Biochemist: The target is a bacterial TfoX C-terminal domain-containing protein, or possibly one domain of it, and the binder is a nanobody.

Target sequence: MTQRLRDLKGFGPKSEVIFAQVGIHSVAEFMAIDPFDLYKILKQQVKGTGLNSIYAIIGAREGLHWLEVSRTRKTEILLRLDDMGIAPK

Starting nanobody: QGQLVESGGGLVQPGGSLRLSCADAGSTSNVIQKAWYRQAPGKERELVARIKSDGGTAYADFVKGRFTISRDNAKSTLYLQMNSLKPEDTAMYYCARVEVIEGILPFYWGQGTRVTVSA

Predicted starting complex, target first:
Amino acid sequence: MTQRLRDLKGFGPKSEVIFAQVGIHSVAEFMAIDPFDLYKILKQQVKGTGLNSIYAIIGAREGLHWLEVSRTRKTEILLRLDDMGIAPK
Amino acid sequence: QGQLVESGGGLVQPGGSLRLSCADAGSTSNVIQKAWYRQAPGKERELVARIKSDGGTAYADFVKGRFTISRDNAKSTLYLQMNSLKPEDTAMYYCARVEVIEGILPFYWGQGTRVTVSA
């Protein structure tokens, strides 16, 4: 079975357009990139990238709804983003 | 040149070991990670292991401690030590490099080396 980016939990055709802007065209490429490195690039290159995007990236990798990721991991994610210098205010 | 060249594949019995090598003379400061992928006949290419420029590693769940990714930066070589091989590990194994260039994440792929695990 061929899996497309749009087939991952929480992703659709718009997700494919977004990831193509940064050179990611397949599930294999998406899965290889550290989610925080990917989020950093998206925040730099794609207007409108917000905190929900990191939750969605992690959720898609793990088969979880992005709200569940937000509910259970928000503090650890924000600390990591702060260490990277890209946390929201 | 900037080619990735894999070697070390071959035929091995179940339970055996192989060490794959990837010569990558094109590595630059733009490289953020290198990885091994595999593709079995009729299946999609899947991540096996990756190592970030800072040394952080990650492995696919099916690896279960059997494989180890490593690198020798002086030789520009990436390695995959594969132990306890199973028939389901039979695949073409590819080395890959990911860079960041002006906000784009280009992937560079090798030609692959074949691993066959059978009695």

Where do the two meet?

Structural biologist: On a patch of target helices and loops that includes the nonpolar Val22, Ile24, Ala32, Ile33 and Ile41 and the acidic Asp34 and Asp37. All three CDR loops of the nanobody take part, as does some of its framework. Residues are numbered sequentially along each chain, not by an antibody scheme. Every structure and outcome here is a computed prediction, with no experimental measurement behind it.

Biochemist: Take the starting design as the reference, to be succeeded by any mutant that beats it. Where does a nanobody with leucine in place of Val100 stand?

Structural biologist: About level with the reference in predicted binding. This CDR3 residue rests against the target's Ile41 whether it is valine or leucine. The binder's Leu105 also gains a contact with Ile41, but that brings no clear advantage, so valine stays.

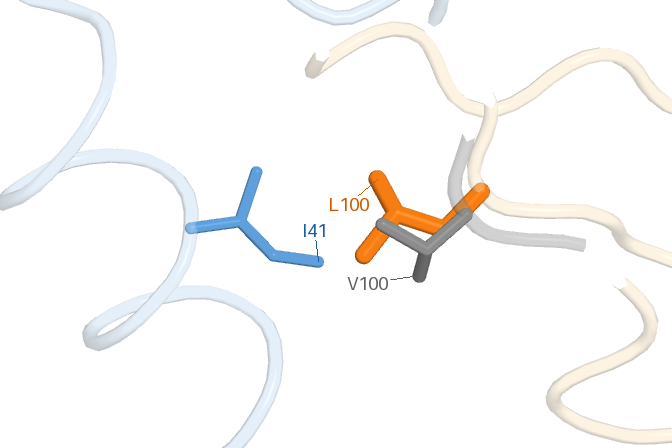
Leucine (orange) in place of the binder's Val100 (gray), with the target's Ile41 in blue. These views use one predicted model apiece and draw its polar contacts as dashes; the text counts only contacts that most of the models share.

Biochemist: Suppose asparagine is introduced in place of Arg50. What happens to binding?

Structural biologist: It is predicted to weaken. Arg50, in CDR2, forms a salt bridge with the target's Asp34. Asparagine is shorter and neutral, so loss of that pairing is a likely cause, although the mutant cannot be placed reliably on the target.

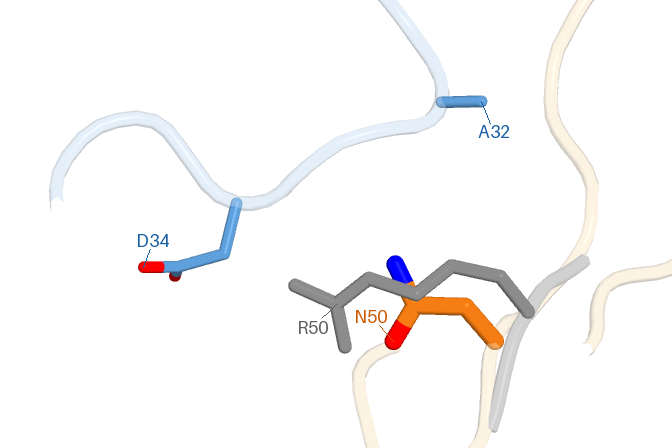
Asparagine in place of the binder's Arg50, with target residues Ala32 and Asp34.

Biochemist: Does the mutant with tyrosine in place of Lys52 outperform the reference?

Structural biologist: No, it is expected to underperform. Lys52 of CDR2 lies against the target's Asp34 and makes salt bridges to both Asp34 and Asp37, though it is also near the target's positive Arg80. Tyrosine's own contacts are uncertain, but giving up both bridges probably costs more than relieving that repulsion gains.

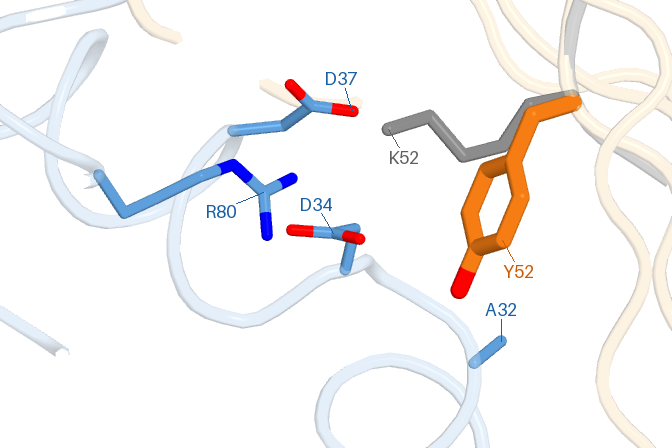
Tyrosine in place of the binder's Lys52, overlaid on the reference pose, with target residues Ala32, Asp34, Asp37 and Arg80.

Biochemist: How does alanine in place of Gly103 compare with the reference?

Structural biologist: It falls behind in the predictions. Gly103, in CDR3, only grazes the target's Val22, Ile41 and Gln45, so its contacts explain little, and there is no dependable structure for the mutant. Glycine can adopt backbone angles that other residues find difficult, and the loop may need that freedom.

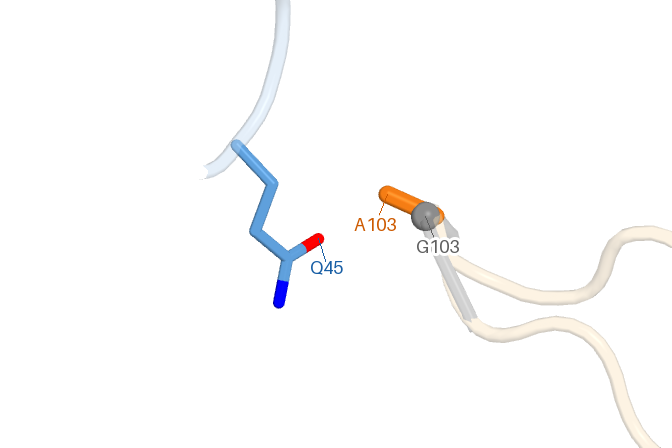
Alanine in place of the binder's Gly103, with the target's Gln45.

Biochemist: What happens with proline in place of Gly103?

Structural biologist: Modelled binding weakens. Proline's ring restricts the backbone and removes its amide hydrogen, which could distort the loop where glycine skims the target. That is an inference, since this mutant's position is unresolved.

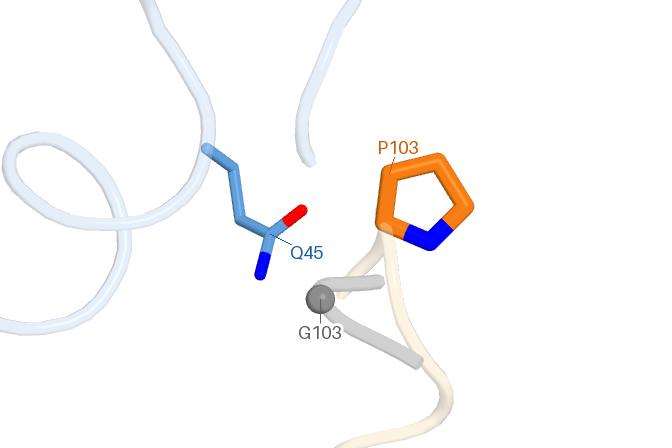
Proline in place of the binder's Gly103, with the target's Gln45.

Biochemist: Does lysine in place of Arg50 beat the reference?

Structural biologist: No, it is predicted to do worse, and its contacts cannot be assigned with confidence. Lysine keeps the positive charge, so charge alone seems insufficient opposite the target's Asp34. Arginine's longer reach and flat guanidinium group, which donates hydrogen bonds in several directions, may be what both lysine and asparagine lack.

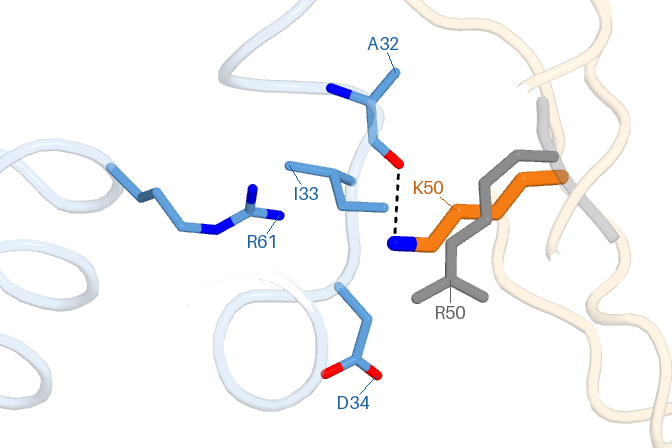
Lysine in place of the binder's Arg50, with target residues Ala32, Ile33, Asp34 and Arg61.

Biochemist: Where does phenylalanine in place of Gln33 stand?

Structural biologist: Ahead in predicted binding, so this mutant becomes the reference. The binder's Gln33, in CDR1, hydrogen-bonds to the backbone of the target's Ala32 and touches the target's Ile33. Phenylalanine gives up that bond and lies against both residues, and its ring plausibly suits their nonpolar side chains better.

The neighbours adjust too. The binder's Arg50 now hydrogen-bonds to the Ala32 backbone, its Ile32 meets the target's Asp37, and its Leu105 reaches the target's Ile33. Meanwhile, the binder's Tyr37 loses contact with Ala32, and its Val98 and Phe107 with Ile33.

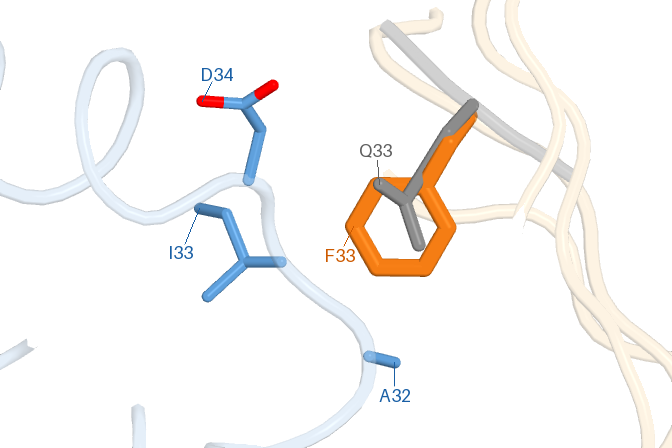
Phenylalanine in place of the binder's Gln33, with target residues Ala32, Ile33 and Asp34.

Biochemist: Suppose this new reference receives tyrosine in place of Leu105. What follows?

Structural biologist: Binding is expected to weaken sharply. Leu105 ties CDR3 to the target's Val22 through a hydrogen bond between their backbones, while its side chain nestles among the target's Ile24, Ile33 and Ile41. No reliable arrangement emerges for tyrosine, whose rigid ring and polar tip may fit poorly among those isoleucines.

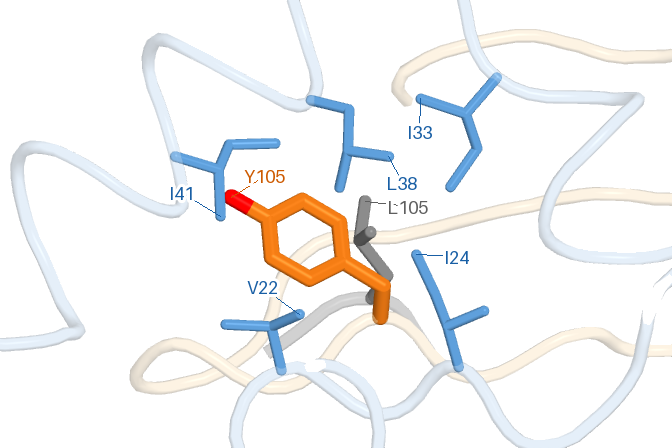
Tyrosine in place of the binder's Leu105, with target residues Val22, Ile24, Ile33, Leu38 and Ile41.

Biochemist: Does histidine in place of Phe33 outperform the reference?

Structural biologist: No, it underperforms badly in the predictions, and its placement is uncertain. Histidine is aromatic too, but smaller and much more polar, so it is probably a poor substitute for phenylalanine against the target's Ala32 and Ile33.

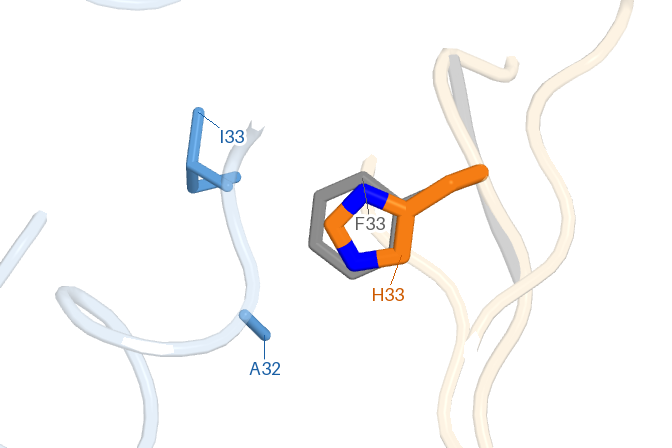
Histidine in place of the binder's Phe33, with target residues Ala32 and Ile33.

Biochemist: Where does leucine in place of Val100 stand against the current reference?

Structural biologist: Ahead in computed binding, so the reference now carries both Phe33 and Leu100. Leucine contacts the target's Ile41, as valine does, and the binder's Ile32 loses its contact with the target's Asp37. Those contacts don't explain the gain. Since the same replacement is about neutral alongside Gln33, its value may depend on how the binder sits with Phe33 present.

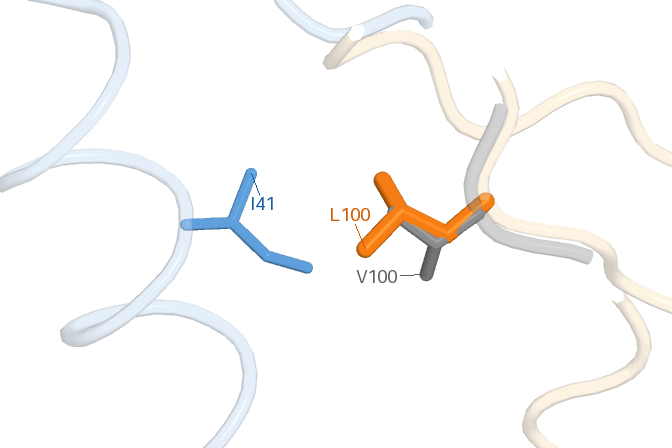
Leucine in place of the binder's Val100, with the target's Ile41.

Biochemist: What does serine in place of Gly103 do to binding?

Structural biologist: It is predicted to weaken it greatly. Glycine here just brushes the target's Gln21, Val22, Ile41 and Gln45, whereas serine presses against Gln45 and hydrogen-bonds to it. An added bond does not guarantee a better design. As with alanine and proline, a cost to the loop's shape may dominate.

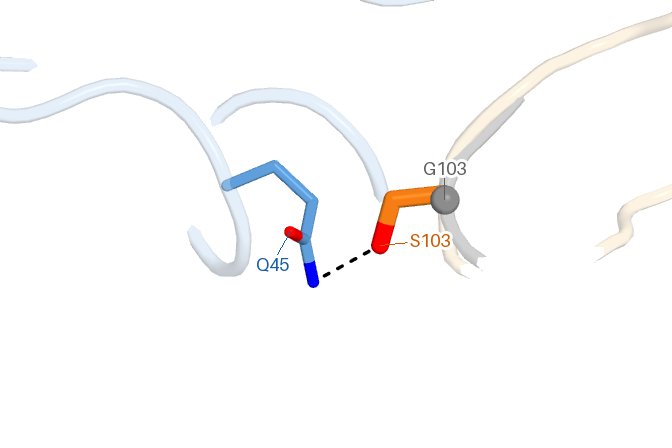
Serine in place of the binder's Gly103, with the target's Gln45.

Biochemist: Does asparagine in place of Phe107 do better than the reference?

Structural biologist: No, its predicted binding is far poorer. Phe107, in CDR3, lies against the target's Glu29, a residue that offers nonpolar carbons as well as a charge. The mutant's contacts are unclear, but a small polar amide probably cannot cover that surface as the ring does.

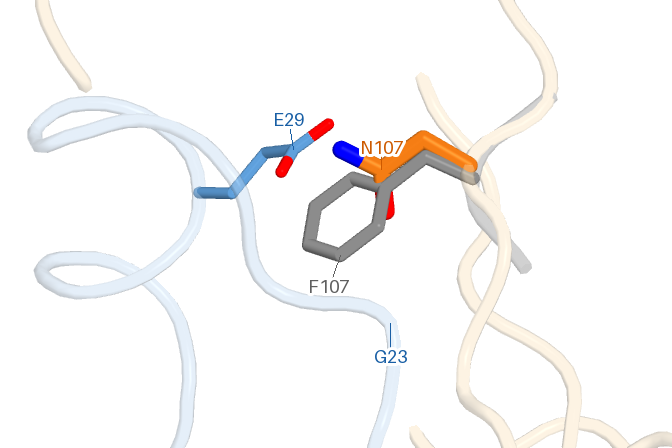
Asparagine in place of the binder's Phe107, overlaid on the reference pose, with target residues Gly23 and Glu29.

Biochemist: Where does arginine in place of Gly103 rank?

Structural biologist: Far behind the reference in modelled binding, with no trustworthy picture of the complex. It puts a long, charged side chain where glycine scarcely meets the target. Because small, cyclic, polar and charged replacements all lose ground, the likely preference is for glycine itself, whether for flexibility or for lack of room.

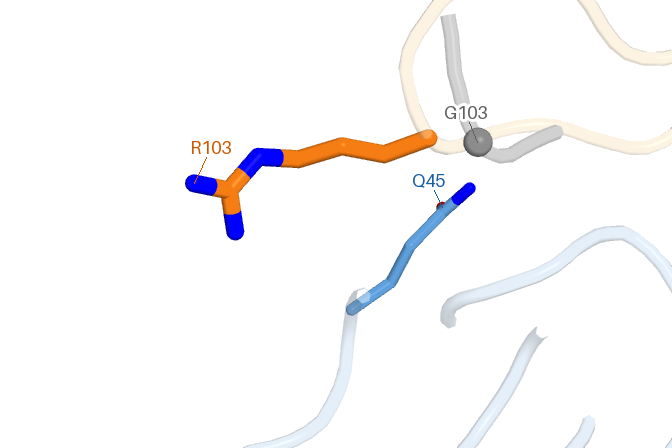
Arginine in place of the binder's Gly103, with the target's Gln45.

Biochemist: Suppose there is tyrosine in place of Phe107. How does binding respond?

Structural biologist: It is expected to weaken. Tyrosine keeps the ring's contact with the target's Glu29 and adds a hydrogen bond to that residue's backbone, so the contacts alone don't account for the loss. Perhaps stripping water from the hydroxyl costs more than the bond returns. The setback is smaller than with asparagine, consistent with the ring being useful.

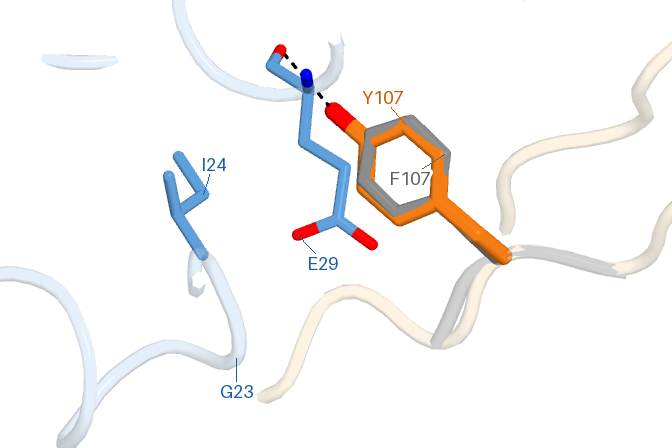
Tyrosine in place of the binder's Phe107, with target residues Gly23, Ile24 and Glu29.

Biochemist: Does arginine in place of Phe33 outperform the reference?

Structural biologist: No, it is predicted to do much worse, and where it sits is in doubt. The target has acidic residues nearby, but what phenylalanine touches is the target's Ala32 and Ile33. Together with glutamine and histidine, this suggests that polar or charged side chains suit the spot less well.

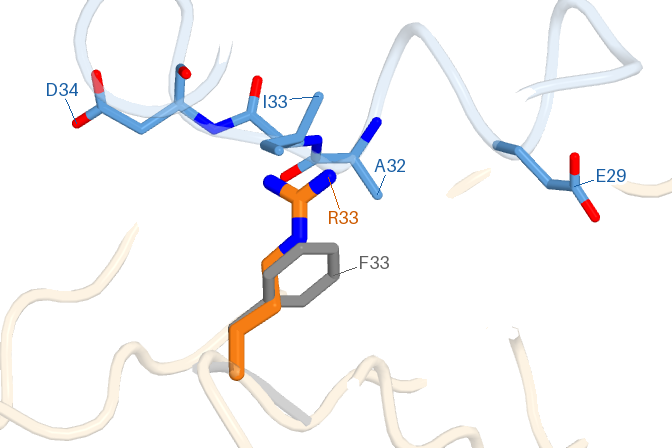
Arginine in place of the binder's Phe33, overlaid on the reference pose, with target residues Glu29, Ala32, Ile33 and Asp34.

Biochemist: How does valine in place of Arg50 compare?

Structural biologist: It trails the reference by a wide margin in predicted binding. Arg50 now supplies both the salt bridge to the target's Asp34 and the hydrogen bond to the backbone of the target's Ala32. The mutant has no settled pose, but valine's short hydrocarbon side chain can make neither interaction, which probably explains the drop.

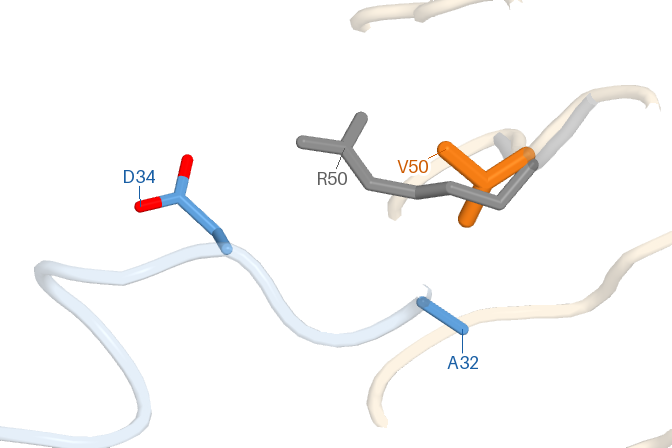
Valine in place of the binder's Arg50, overlaid on the reference pose, with target residues Ala32 and Asp34.

Biochemist: What happens with alanine in place of Leu100?

Structural biologist: Computed binding falls steeply. Leucine leans on the target's Ile41, while alanine's methyl group hardly reaches it. Valine also maintains that contact, so the position seems to need enough nonpolar bulk to span the gap.

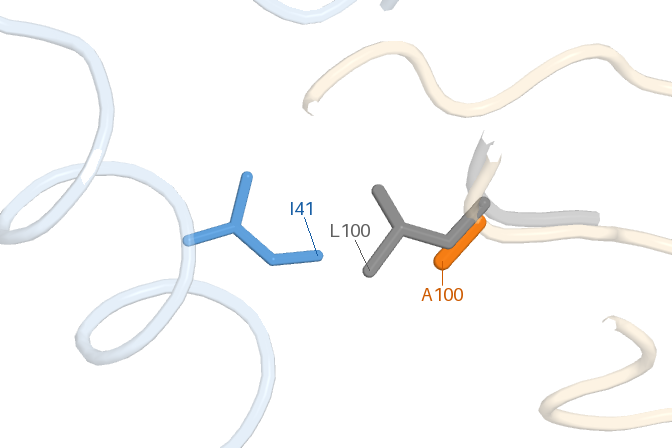
Alanine in place of the binder's Leu100, with the target's Ile41.

Biochemist: Does arginine in place of Pro106 outperform the reference?

Structural biologist: Yes, by a large predicted margin, and it becomes the reference. Neither proline nor arginine at this CDR3 position makes a persistent contact with the target, and the binder's Ile104 loses its contact with the target's Val22, so the contacts leave the gain unexplained. Removing proline might let the loop settle better between the binder's Leu105 and Phe107, or the charge might help at a distance, but both ideas are conjecture.

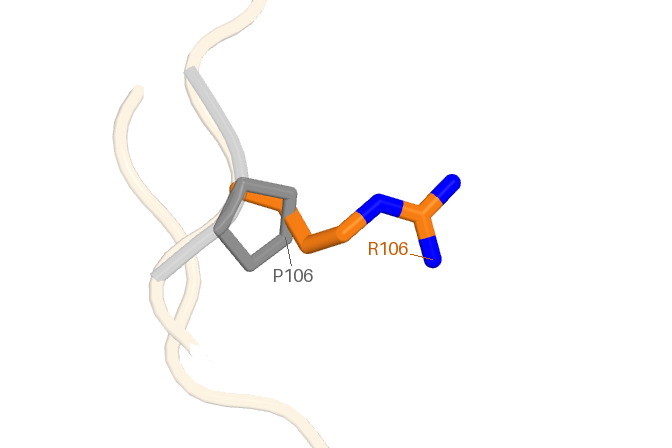
Arginine in place of the binder's Pro106, with no target residue near enough to be drawn.

Biochemist: Which design ranks highest overall?

Structural biologist: The one with phenylalanine in place of Gln33, leucine in place of Val100 and arginine in place of Pro106. It is predicted to bind far better than the starting nanobody, and its interface is modelled with confidence.

Its sequence is: QGQLVESGGGLVQPGGSLRLSCADAGSTSNVIFKAWYRQAPGKERELVARIKSDGGTAYADFVKGRFTISRDNAKSTLYLQMNSLKPEDTAMYYCARVELIEGILRFYWGQGTRVTVSA

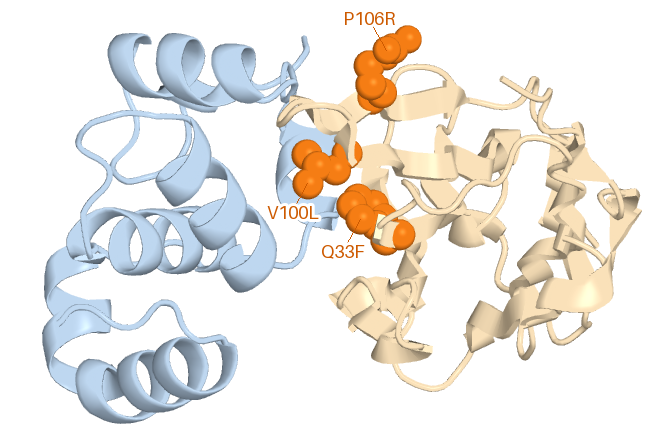
The whole final complex, with the target in pale blue, the binder in pale orange and the side chains that differ from the start as orange spheres.

Biochemist: So what does this target want from a binder?

Structural biologist: The predictions favor well-fitted nonpolar side chains next to a pair of positive charges. The binder's Phe33 covers the target's Ala32 and Ile33, its Leu100 reaches the target's Ile41, and its Phe107 rests on the target's Glu29. Its Leu105 sits among the target's isoleucines and bonds through its backbone to the target's Val22. In CDR2, the favored residues are Arg50, facing the target's Asp34 and Ala32 backbone, and Lys52, bridging the target's Asp34 and Asp37. Framework residues Tyr37, Glu44 and Leu47 also make contact, though no mutant tests their importance.

Within CDR3, the predictions favor glycine at 103 and arginine over proline at 106, even though neither position has much contact with the target. They argue against polar side chains at binder position 33, tyrosine at 52, 105 or 107, shrinking 100 or 107, and exchanging Arg50 even for lysine. At 103 and 107, an extra hydrogen bond is not expected to repay the loss of the original residue.